Reading an antibody interface on SepF

The target is the cell division protein SepF: MAIKDFVGKMKGNEDEYMELEGEEAQVDKRMLVEVERLDNYADSDRLQRKVREGNILLVKIRDLKAKDMEELKRSVEKLRKTCLAINGDIAGLGEDWLVLTPSTAMVHREQAS

The starting binder is an antibody Fv: VH: EVQLQESGPSLVKPSQTLSLTCSVTGDSVTNDIWSWIRKFPGNKLEYMGYILPTGGAVYHPSLKSRISITRDTSKNQYYLQLNSVTTEDTATYYCASFDLDVWGAGTTVTVSS VL: DIVLTQSPATLSVTPGDSVSLSCRASQSVLLFLHWYQQKSHESPRLLIKYATQRDSGIPSRFSGSGSGTDFTLSINSVETEDFGMYFCQQSLGTFSTFGGGTKLEIK

Co-folded model of the target and the binder:
């Protein structure tokens, strides 16, 4: 999926707001950390929805990386742009995992010198 | 073919606002995410922020109190404003596509009394 | 921010030498690491994208390798036109970051 397709979706869905709020009482639903897989490009649509729902995703990419590197690149680029649009975060973990977070969480990064 | 060209003053006094324009040809400013990047005299590059197809902007946390990125779709341009500049803001400023595969030529701005 | 550490800071070589430039990331960027060349008074030019893929028009003497946190740009048989600055850049994080650069200069 090229950046221009992502741009078209952003323009067509301007009412997609990332407000996660209010003081939901409680009642407090804990933020979920979900273990997921990215096995093909179509999985990126499901992962997009899950991170927009406010959950942290740990996404295994090993099999797609081994099968089709170009599809992996397209999928990760789409997910990165989703995280940008919702003010979330994205990071690699080792060579086989991707972390996606909503706006309420971020991946800690140390200042190396 | 997409082309980017920066314009603006080459000299700005401390405490003033630095204002730069990027003219986009070969694509619409609403069709991509567009960036501002600067290179300091020691060759350090800094990604300052970008503007989304929706017109919203995202800023690097170190700059967000004094940076503004906006656009004018009728002129097919986007803009950088950096308030309250100091000599530490002396740099070459570049506009670029989000993926950094297209860059403007750069414009050198000196902040000096 | 993801810190990219490039080494060495300066390489002094004779045309015809082969060289390797290192970029190390403070956390995994998977394959989302890119290499740029910048000559004096020019804007950065993309050489290698996604760790290993030459951009269109880039000579075959340039090659990239690595994944995760450790990346290398190799130049086989440096030509006089190759002298200048080389930067790595990561595009996985929500803000891209750049390495501090390696200056390739004539001995």
């Amino acid at each position: 999926m090229a950046i221009k397709d992502f741009v078209g979706k952003m323009k067509g869905n301007e009412d997609e707001y990332m407000e996660l709020e209010g003081e939901e009482a409680q009642v407090d639903k804990r933020m979920l950390v979900e273990v997921e897989r990215l096995d093909n490009y179509a999985d990126s649509d499901r992962l997009q929805r899950k991170v927009r729902e406010g959950n942290i995703l740990l996404v295994k990419i090993r099999d797609l990386k081994a099968k089709d590197m170009e599809e992996l690149k397209r999928s990760v680029e789409k997910l990165r742009k989703t995280c940008l649009a919702i003010n979330g975060d994205i990071a690699g973990l080792g060579e086989d995992w991707l972390v996606l977070t909503p706006s309420t969480a971020m991946v800690h990064r140390e200042q190396a010198s | 073919e997409v082309q980017l060209q920066e314009s603006g003053p080459s000299l700005v006094k401390p405490s003033q606002t630095l204002s730069l324009t990027c003219s986009v040809t070969g694509d619409s400013v609403t069709n991509d995410i567009w960036s501002w990047i600067r290179k300091f005299p020691g060759n350090k590059l800094e990604y300052m922020g970008y503007i989304l197809p929706t017109g919203g902007a995202v800023y690097h946390p170190s700059l967000k109190s004094r940076i503004s990125i906006t656009r004018d779709t009728s002129k097919n341009q986007y803009y950088l404003q950096l308030n309250s500049v100091t000599t530490e803001d002396t740099a070459t400023y570049y506009c670029a596509s989000f993926d950094l595969d297209v860059w403007g030529a750069g414009t050198t701005v000196t902040v000096s009394s | 921010d993801i810190v990219l550490t490039q080494s060495p800071a300066t390489l002094s070589v004779t045309p015809g030498d082969s060289v390797s430039l290192s970029c190390r990331a403070s956390q995994s960027v998977l394959l989302f690491l890119h290499w740029y060349q910048q000559k004096s008074h020019e804007s950065p030019r993309l050489l290698i994208k996604y760790a290993t893929q030459r951009d269109s028009g880039i000579p075959s003497r340039f090659s990239g390798s690595g994944s995760g946190t450790d990346f290398t740009l190799s130049i086989n048989s440096v030509e006089t036109e190759d002298f200048g600055m080389y930067f790595c850049q990561q595009s996985l994080g929500t803000f891209s970051t750049f390495g501090g650069g390696t200056k390739l200069e004539i001995k």

Numbering runs sequentially along each chain. Binder residues are marked HC (heavy chain, VH) or LC (light chain, VL), and unmarked residues belong to SepF. All structures and binding effects here are computed rather than measured, so they may be mistaken.

The site spans a helical stretch from Met69 to Ala85, a strand from Asp89 to Leu93, and loops that include Glu95 and Arg109. In the starting model, the HC meets the helix around Leu84, while the LC reaches along the helix and onto the strand. Each candidate is made from the incumbent, the best design so far, and compared with it.

1. Q: What does HC F98Q, in CDR-H3, do to the starting design? A: It is predicted to be neutral, so the starting design remains the incumbent. The ring of HC Phe98 rests against Arg80, Lys81 and Leu84, which glutamine only grazes. Meanwhile HC Leu52 reaches Ala85 and LC Thr94 reaches Asp89, perhaps making up for the lost packing.

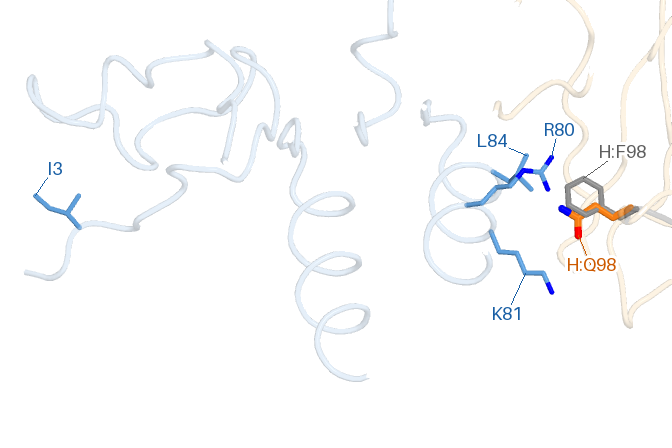
HC F98Q near Arg80, Lys81 and Leu84, with the old side chain gray, the new one orange and target residues blue. In every panel, a dashed line is a polar contact in that particular model; the discussion ignores those that don't recur across predictions.

2. Q: How does LC S91G, in CDR-L3, fare? A: The candidate is expected to be a stronger binder and becomes the incumbent. Both serine and glycine hydrogen-bond to Arg80 through their backbone, so the contacts do not explain the gain. Removing the side chain may relieve crowding or let the loop settle more comfortably.

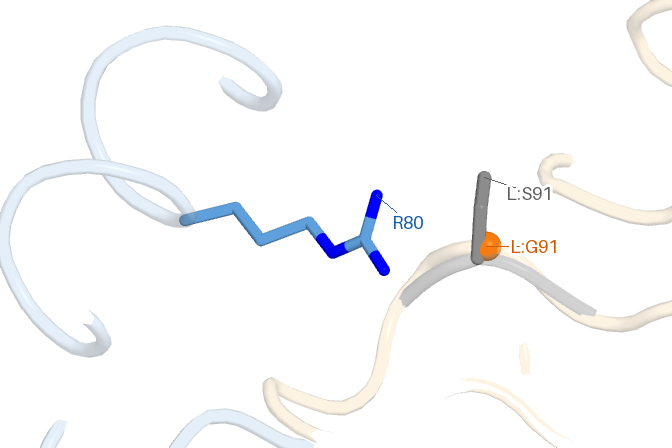
LC S91G beside Arg80.

3. Q: What follows from LC T94M, in the same loop? A: It is predicted to bind worse and is dropped. LC Thr94 sits against Cys83 and Leu84. Methionine keeps Leu84 but trades Cys83 for Asn87, while HC Leu52 and HC Val58 both lose Leu84. The longer side chain seems to disturb the group of residues around that leucine.

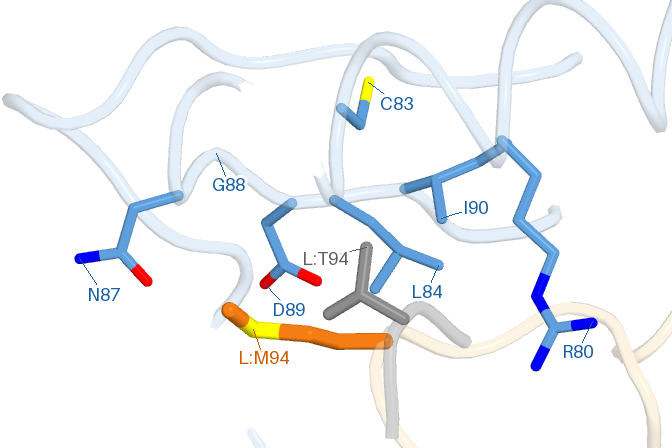
LC T94M with Cys83, Leu84, Asn87 and neighbouring target residues.

4. Q: What is the effect of HC L52I, in CDR-H2? A: The substitution is predicted to be deleterious. HC Leu52 touches Leu84, whereas isoleucine finds no lasting contact. HC Val58 also leaves Leu84, and LC Leu31 leaves Lys73. The isomers are equally hydrophobic, so shape is the likely cause: isoleucine branches closer to the backbone.

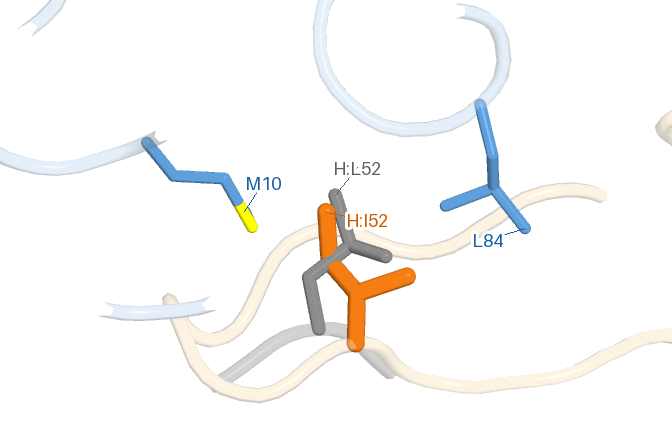
HC L52I with Met10 and Leu84.

5. Q: How does LC G93A, in CDR-L3, compare? A: This candidate is a better predicted binder and takes over as incumbent. The backbone hydrogen bond to Arg80 persists, while HC Ile33 gains contact with Lys81 and HC Leu52 with Ala85. Alanine allows fewer backbone conformations than glycine, which may steady the loop and help seat the HC against the helix.

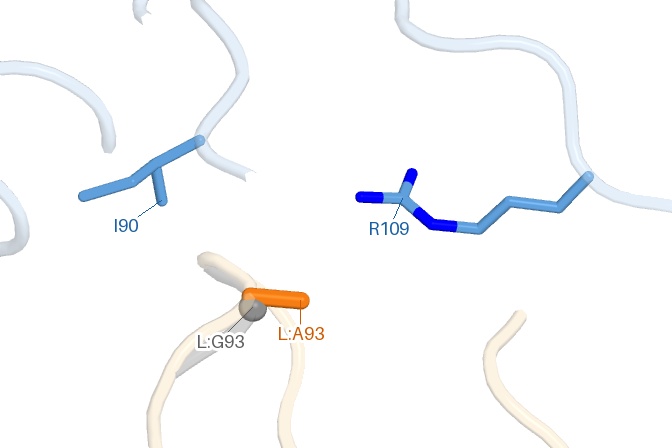
LC G93A with Ile90 and Arg109.

6. Q: What happens with HC Y50F, in CDR-H2? A: The candidate is expected to be a much weaker binder. Either ring lies against Leu84, but with phenylalanine, HC Leu52 loses Ala85, HC Val58 loses Leu84 and LC Thr94 loses Cys83. The tyrosine hydroxyl has no evident hydrogen bond to SepF, so its role may be to organize the surrounding binder residues.

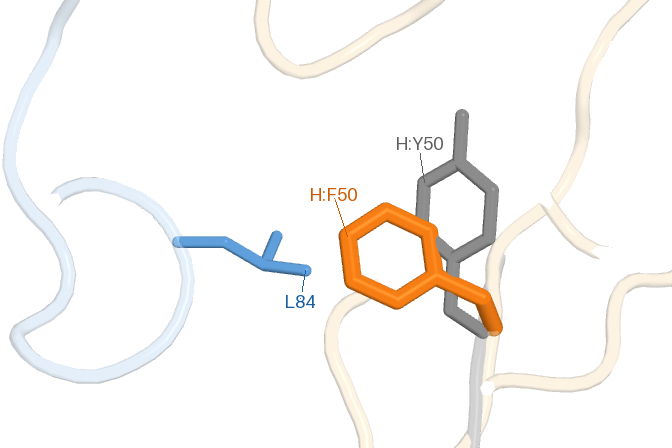
HC Y50F beside Leu84, with the old binder laid onto the new pose.

7. Q: What do HC T54S, LC L31V and LC Q53E do together? A: The combination is predicted to be beneficial, and all three pass into the new incumbent. HC position 54 has no stable target contact either way, and LC Val31 touches Met69 as leucine did. In CDR-L2, LC Glu53 turns a hydrogen bond with Lys73 into a salt bridge, though it also brings negative charge near Glu70. The salt bridge is a plausible source of the gain, but no candidate separates the three.

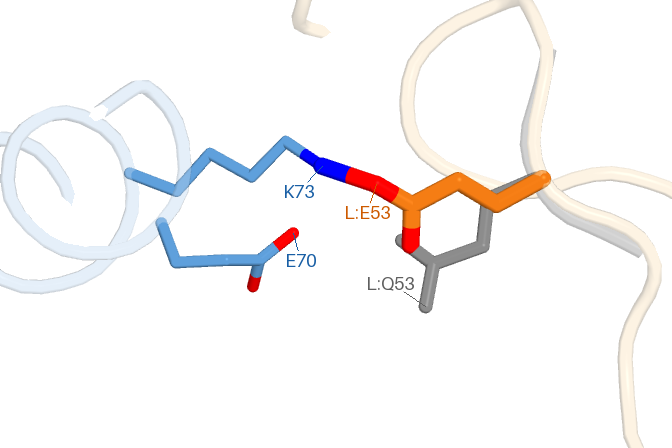
LC Q53E with Glu70 and Lys73.

8. Q: How does LC Y50K, in CDR-L2, turn out? A: It is a poorer predicted binder. LC Tyr50 leans on Lys73 and hydrogen-bonds to Glu77. Lysine still touches Lys73 and forms a salt bridge with Glu77. LC Val31 also gains Lys73, and HC Asp99 no longer sits near the like-charged Glu77. These changes look helpful and leave the loss unexplained, although giving up a rigid ring and placing a positive charge beside Lys73 could outweigh them.

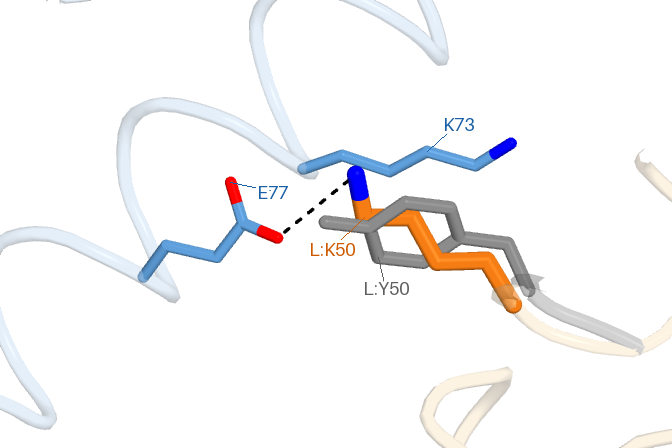
LC Y50K with Lys73 and Glu77, the old binder laid onto the new pose.

9. Q: What comes of combining LC L92Q, LC A93D and LC S96Q in CDR-L3? A: The candidate is predicted to bind far worse. In the incumbent, the backbones of LC Leu92 and LC Ala93 hydrogen-bond to Arg80, the leucine covers Ile90 and Ala91, and LC Ser96 just brushes Arg80. The candidate cannot be placed reliably, so its contacts are unknown. Polar groups may suit that hydrophobic patch badly, but no single substitution can be blamed.

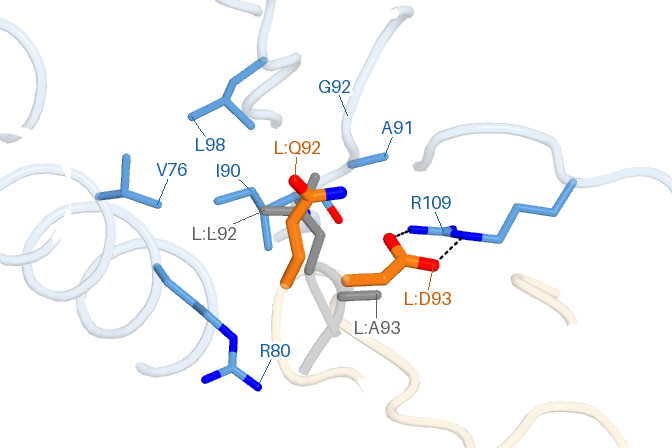
LC L92Q and LC A93D with Arg80, Ile90, Ala91 and nearby target residues.

10. Q: What about HC Y50F, HC V58M and LC S28N together? A: This set is predicted to be strongly deleterious. HC Phe50 still meets Leu84, but HC Met58 lies against Asn87 where valine touched Leu84. HC Leu52 loses Leu84, HC Phe98 loses Lys81 and LC Leu30 loses Glu95. LC Asn28 preserves the serine's hydrogen bonds to the backbones of Gly92 and Gly94. HC Y50F was very costly alone in candidate 6 and could account for the result, leaving the other two unresolved.

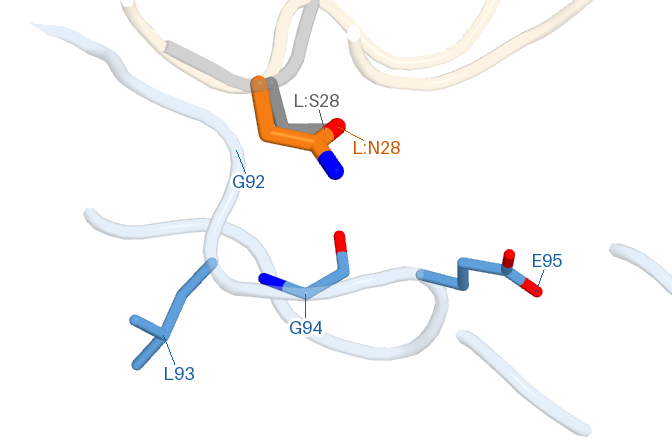
LC S28N beside the target segment from Gly92 to Glu95.

11. Q: How do HC V58F, LC S28R and LC L30K fare as a set? A: A much weaker binder is expected. No trustworthy model of the complex emerges. In the incumbent, HC Val58 touches Leu84, LC Ser28 in CDR-L1 pairs with the Gly92 backbone, and LC Leu30 nestles against Ile61, Gly92 and Glu95. Added bulk or charge could upset any of these fits, and the effects cannot be separated.

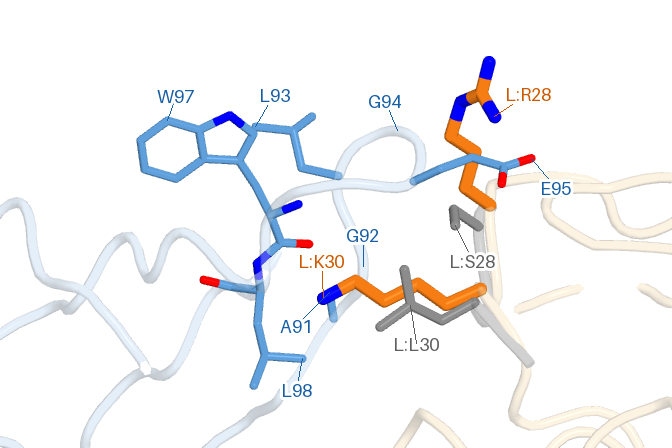
LC L30K and LC S28R near Gly92, Gly94 and Glu95, with the variant laid onto the earlier design's pose.

12. Q: What does LC S96W, in CDR-L3, do? A: It makes a far poorer predicted binder. Tryptophan presses against Arg80, which serine hardly reaches, and HC Pro53 picks up Val7. However, LC Ala93 loses its backbone hydrogen bond to Arg80, and HC Leu52 and HC Val58 come away from Leu84. The large ring appears to win its contact by displacing more useful ones.

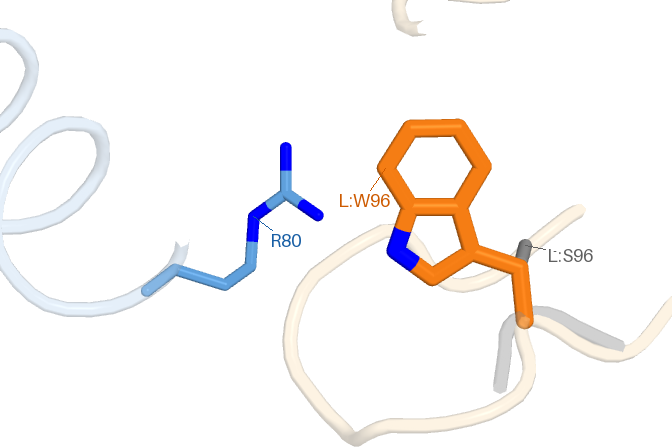
LC S96W beside Arg80, with the old binder laid onto the new pose.

13. Q: What results from LC S28Y, LC Y50L and LC E53T together? A: Binding is predicted to be much worse. LC Tyr28 lies against Gly94 and Glu95 without the serine's hydrogen bonds. LC Leu50 keeps Lys73 but cannot hydrogen-bond to Glu77, and LC Thr53 gives up the Lys73 salt bridge. Elsewhere, LC Val31 gains Lys73 and LC Thr94 gains Asp89, while HC Val58 loses Leu84 and LC Leu30 loses Gly92. The combined loss of polar pairings is a likely cause, though each substitution's share is unknown.

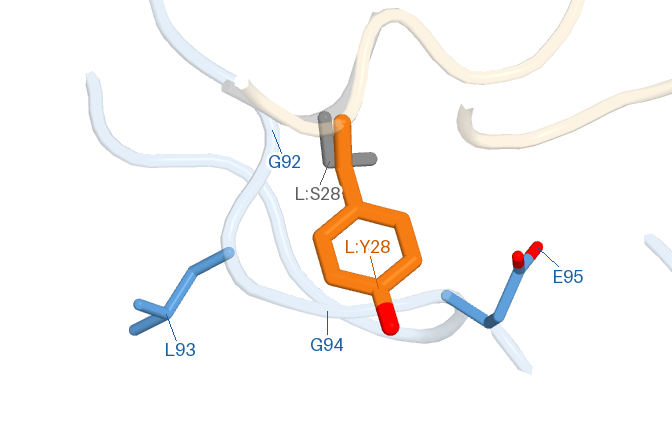
LC S28Y with Gly92, Leu93, Gly94 and Glu95.

14. Q: How does HC I33A, in CDR-H1, compare with the incumbent? A: It is expected to be a weaker binder. HC Ile33 spans Lys81 and Leu84, and alanine holds neither. HC Val58 also loses Leu84, HC Phe98 loses Lys81 and LC Phe32 loses Lys73. The isoleucine's bulk probably both fills space against the helix and supports its neighbours.

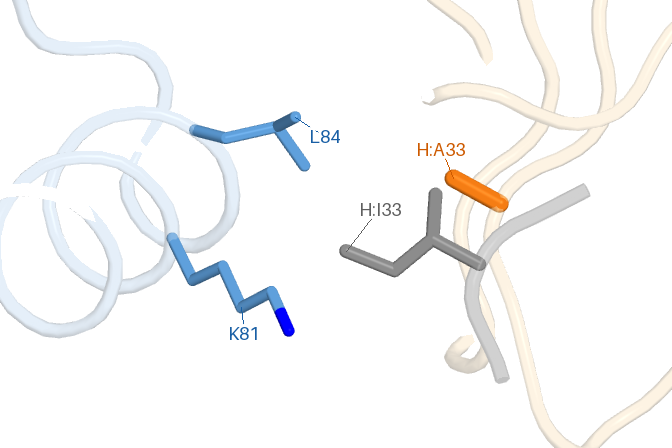
HC I33A with Lys81 and Leu84.

15. Q: What is the effect of LC L92T, in CDR-L3? A: It is predicted to be highly deleterious. Threonine retains Ala91 but loses the leucine's contact with Ile90 and its backbone hydrogen bond to Arg80. A shorter, polar side chain seems to fit this hydrophobic stretch of strand poorly, and the loop backbone may shift as a result.

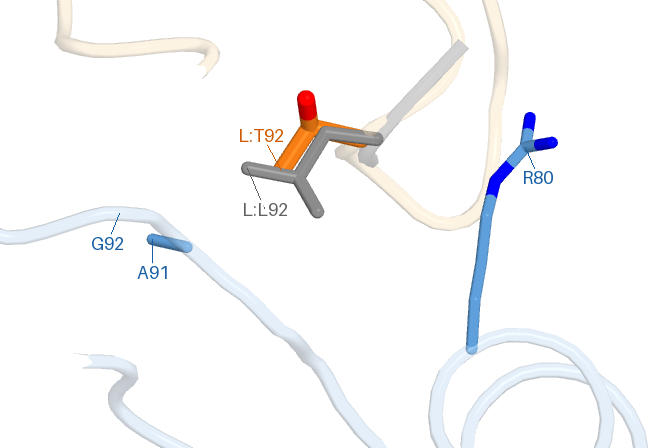
LC L92T with Arg80, Ala91 and Gly92, the old binder laid onto the new pose.

16. Q: And LC L92V, at the same position? A: Valine is predicted to bind worse than leucine, though by a smaller margin than threonine. It keeps the backbone hydrogen bond to Arg80 but touches neither Ile90 nor Ala91. Valine and threonine are similar in shape, so the pair suggests that both reach and nonpolar character matter here.

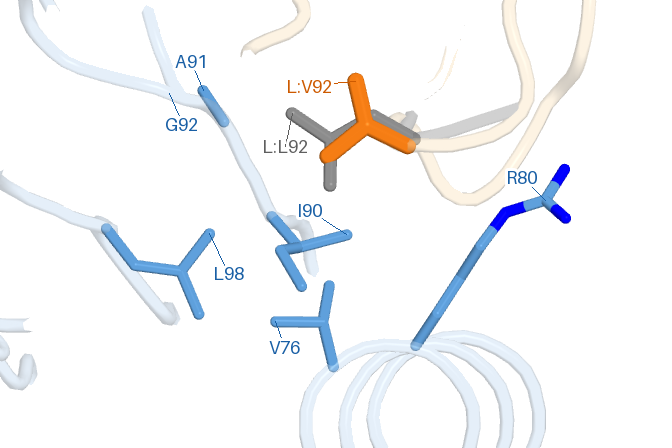
LC L92V with Arg80, Ile90, Ala91 and surrounding target residues.

17. Q: What happens when HC Y50K, LC L92Y and LC T94P are combined? A: The candidate is a much poorer predicted binder. Its placement is too uncertain to read contacts from. The original residues engage Leu84 (HC Tyr50), Arg80, Ile90 and Ala91 (LC Leu92), and Cys83 and Leu84 (LC Thr94). Charge beside Leu84, a bulky ring at the strand or a proline constraining the loop could each contribute.

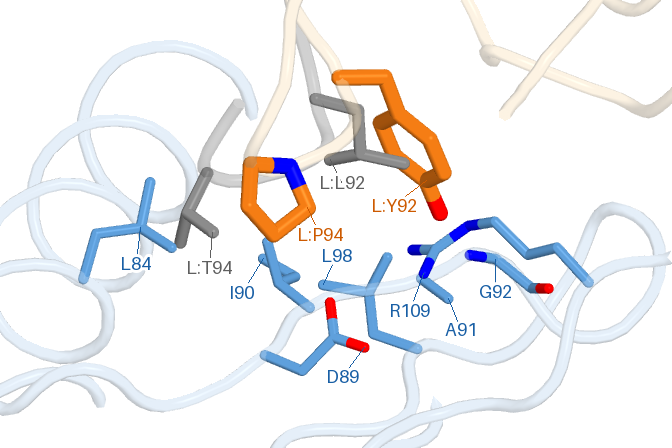
LC L92Y and LC T94P with Leu84, Ile90, Ala91 and nearby target residues.

18. Q: How does LC G91D, in CDR-L3, fare? A: It is expected to be a weaker binder, so glycine stays. The backbone hydrogen bond to Arg80 survives and LC Thr94 adds its own, but LC Phe32 loses Glu77. Aspartate forms no salt bridge with Arg80 despite the opposite charge. Since glycine also outperforms serine in the predictions, this position may have little room for a side chain.

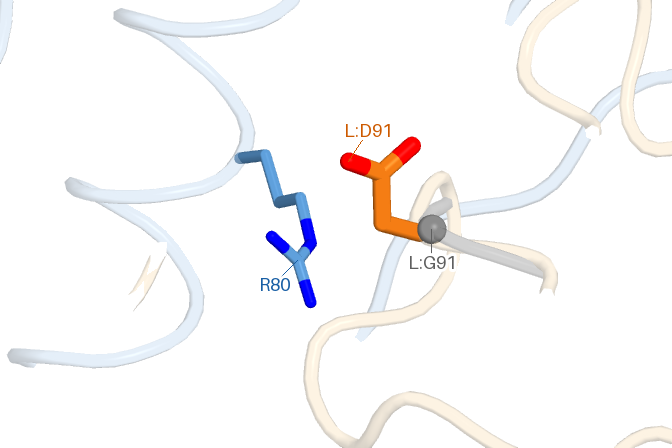
LC G91D beside Arg80, with the old binder laid onto the new pose.

The best design overall is candidate 7, carrying HC T54S, LC L31V, LC Q53E, LC S91G and LC G93A. It is predicted to bind far better than the starting design, and its interface is modelled with confidence.

Its sequence is: VH: EVQLQESGPSLVKPSQTLSLTCSVTGDSVTNDIWSWIRKFPGNKLEYMGYILPSGGAVYHPSLKSRISITRDTSKNQYYLQLNSVTTEDTATYYCASFDLDVWGAGTTVTVSS VL: DIVLTQSPATLSVTPGDSVSLSCRASQSVLVFLHWYQQKSHESPRLLIKYATERDSGIPSRFSGSGSGTDFTLSINSVETEDFGMYFCQQGLATFSTFGGGTKLEIK

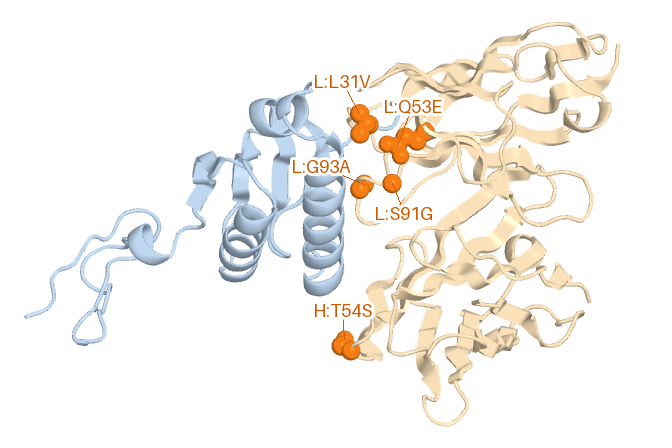
The whole final complex, with SepF pale blue, the binder pale orange and side chains that differ from the start as orange spheres.

What does SepF want from a binder? Around Leu84, the predictions favor a closely fitted group of HC Ile33, HC Tyr50, HC Leu52, HC Val58 and LC Thr94. Shape matters as well as hydrophobicity, and HC Tyr50 does much better with its hydroxyl. Nearby, HC position 98 tolerates phenylalanine or glutamine, at least in the starting design.

At Arg80, they favor backbone hydrogen bonds from CDR-L3, with glycine at LC 91, alanine at LC 93 and serine over tryptophan at LC 96. LC 92 wants the nonpolar reach of leucine to cover Ile90 and Ala91.

Along Lys73 and Glu77, the models prefer tyrosine to lysine at LC 50. Glutamate at LC 53 pairs with Lys73, although its benefit is seen only in combination. At the strand edge, the best design keeps LC Ser28 paired with Gly92 and LC Leu30 against Ile61, but neither position is tested alone.

The predictions argue against crowding Arg80, shortening HC Ile33 or LC Leu92, and loosening the packing around Leu84. They also warn against trusting a new salt bridge or a larger contact without checking what it displaces.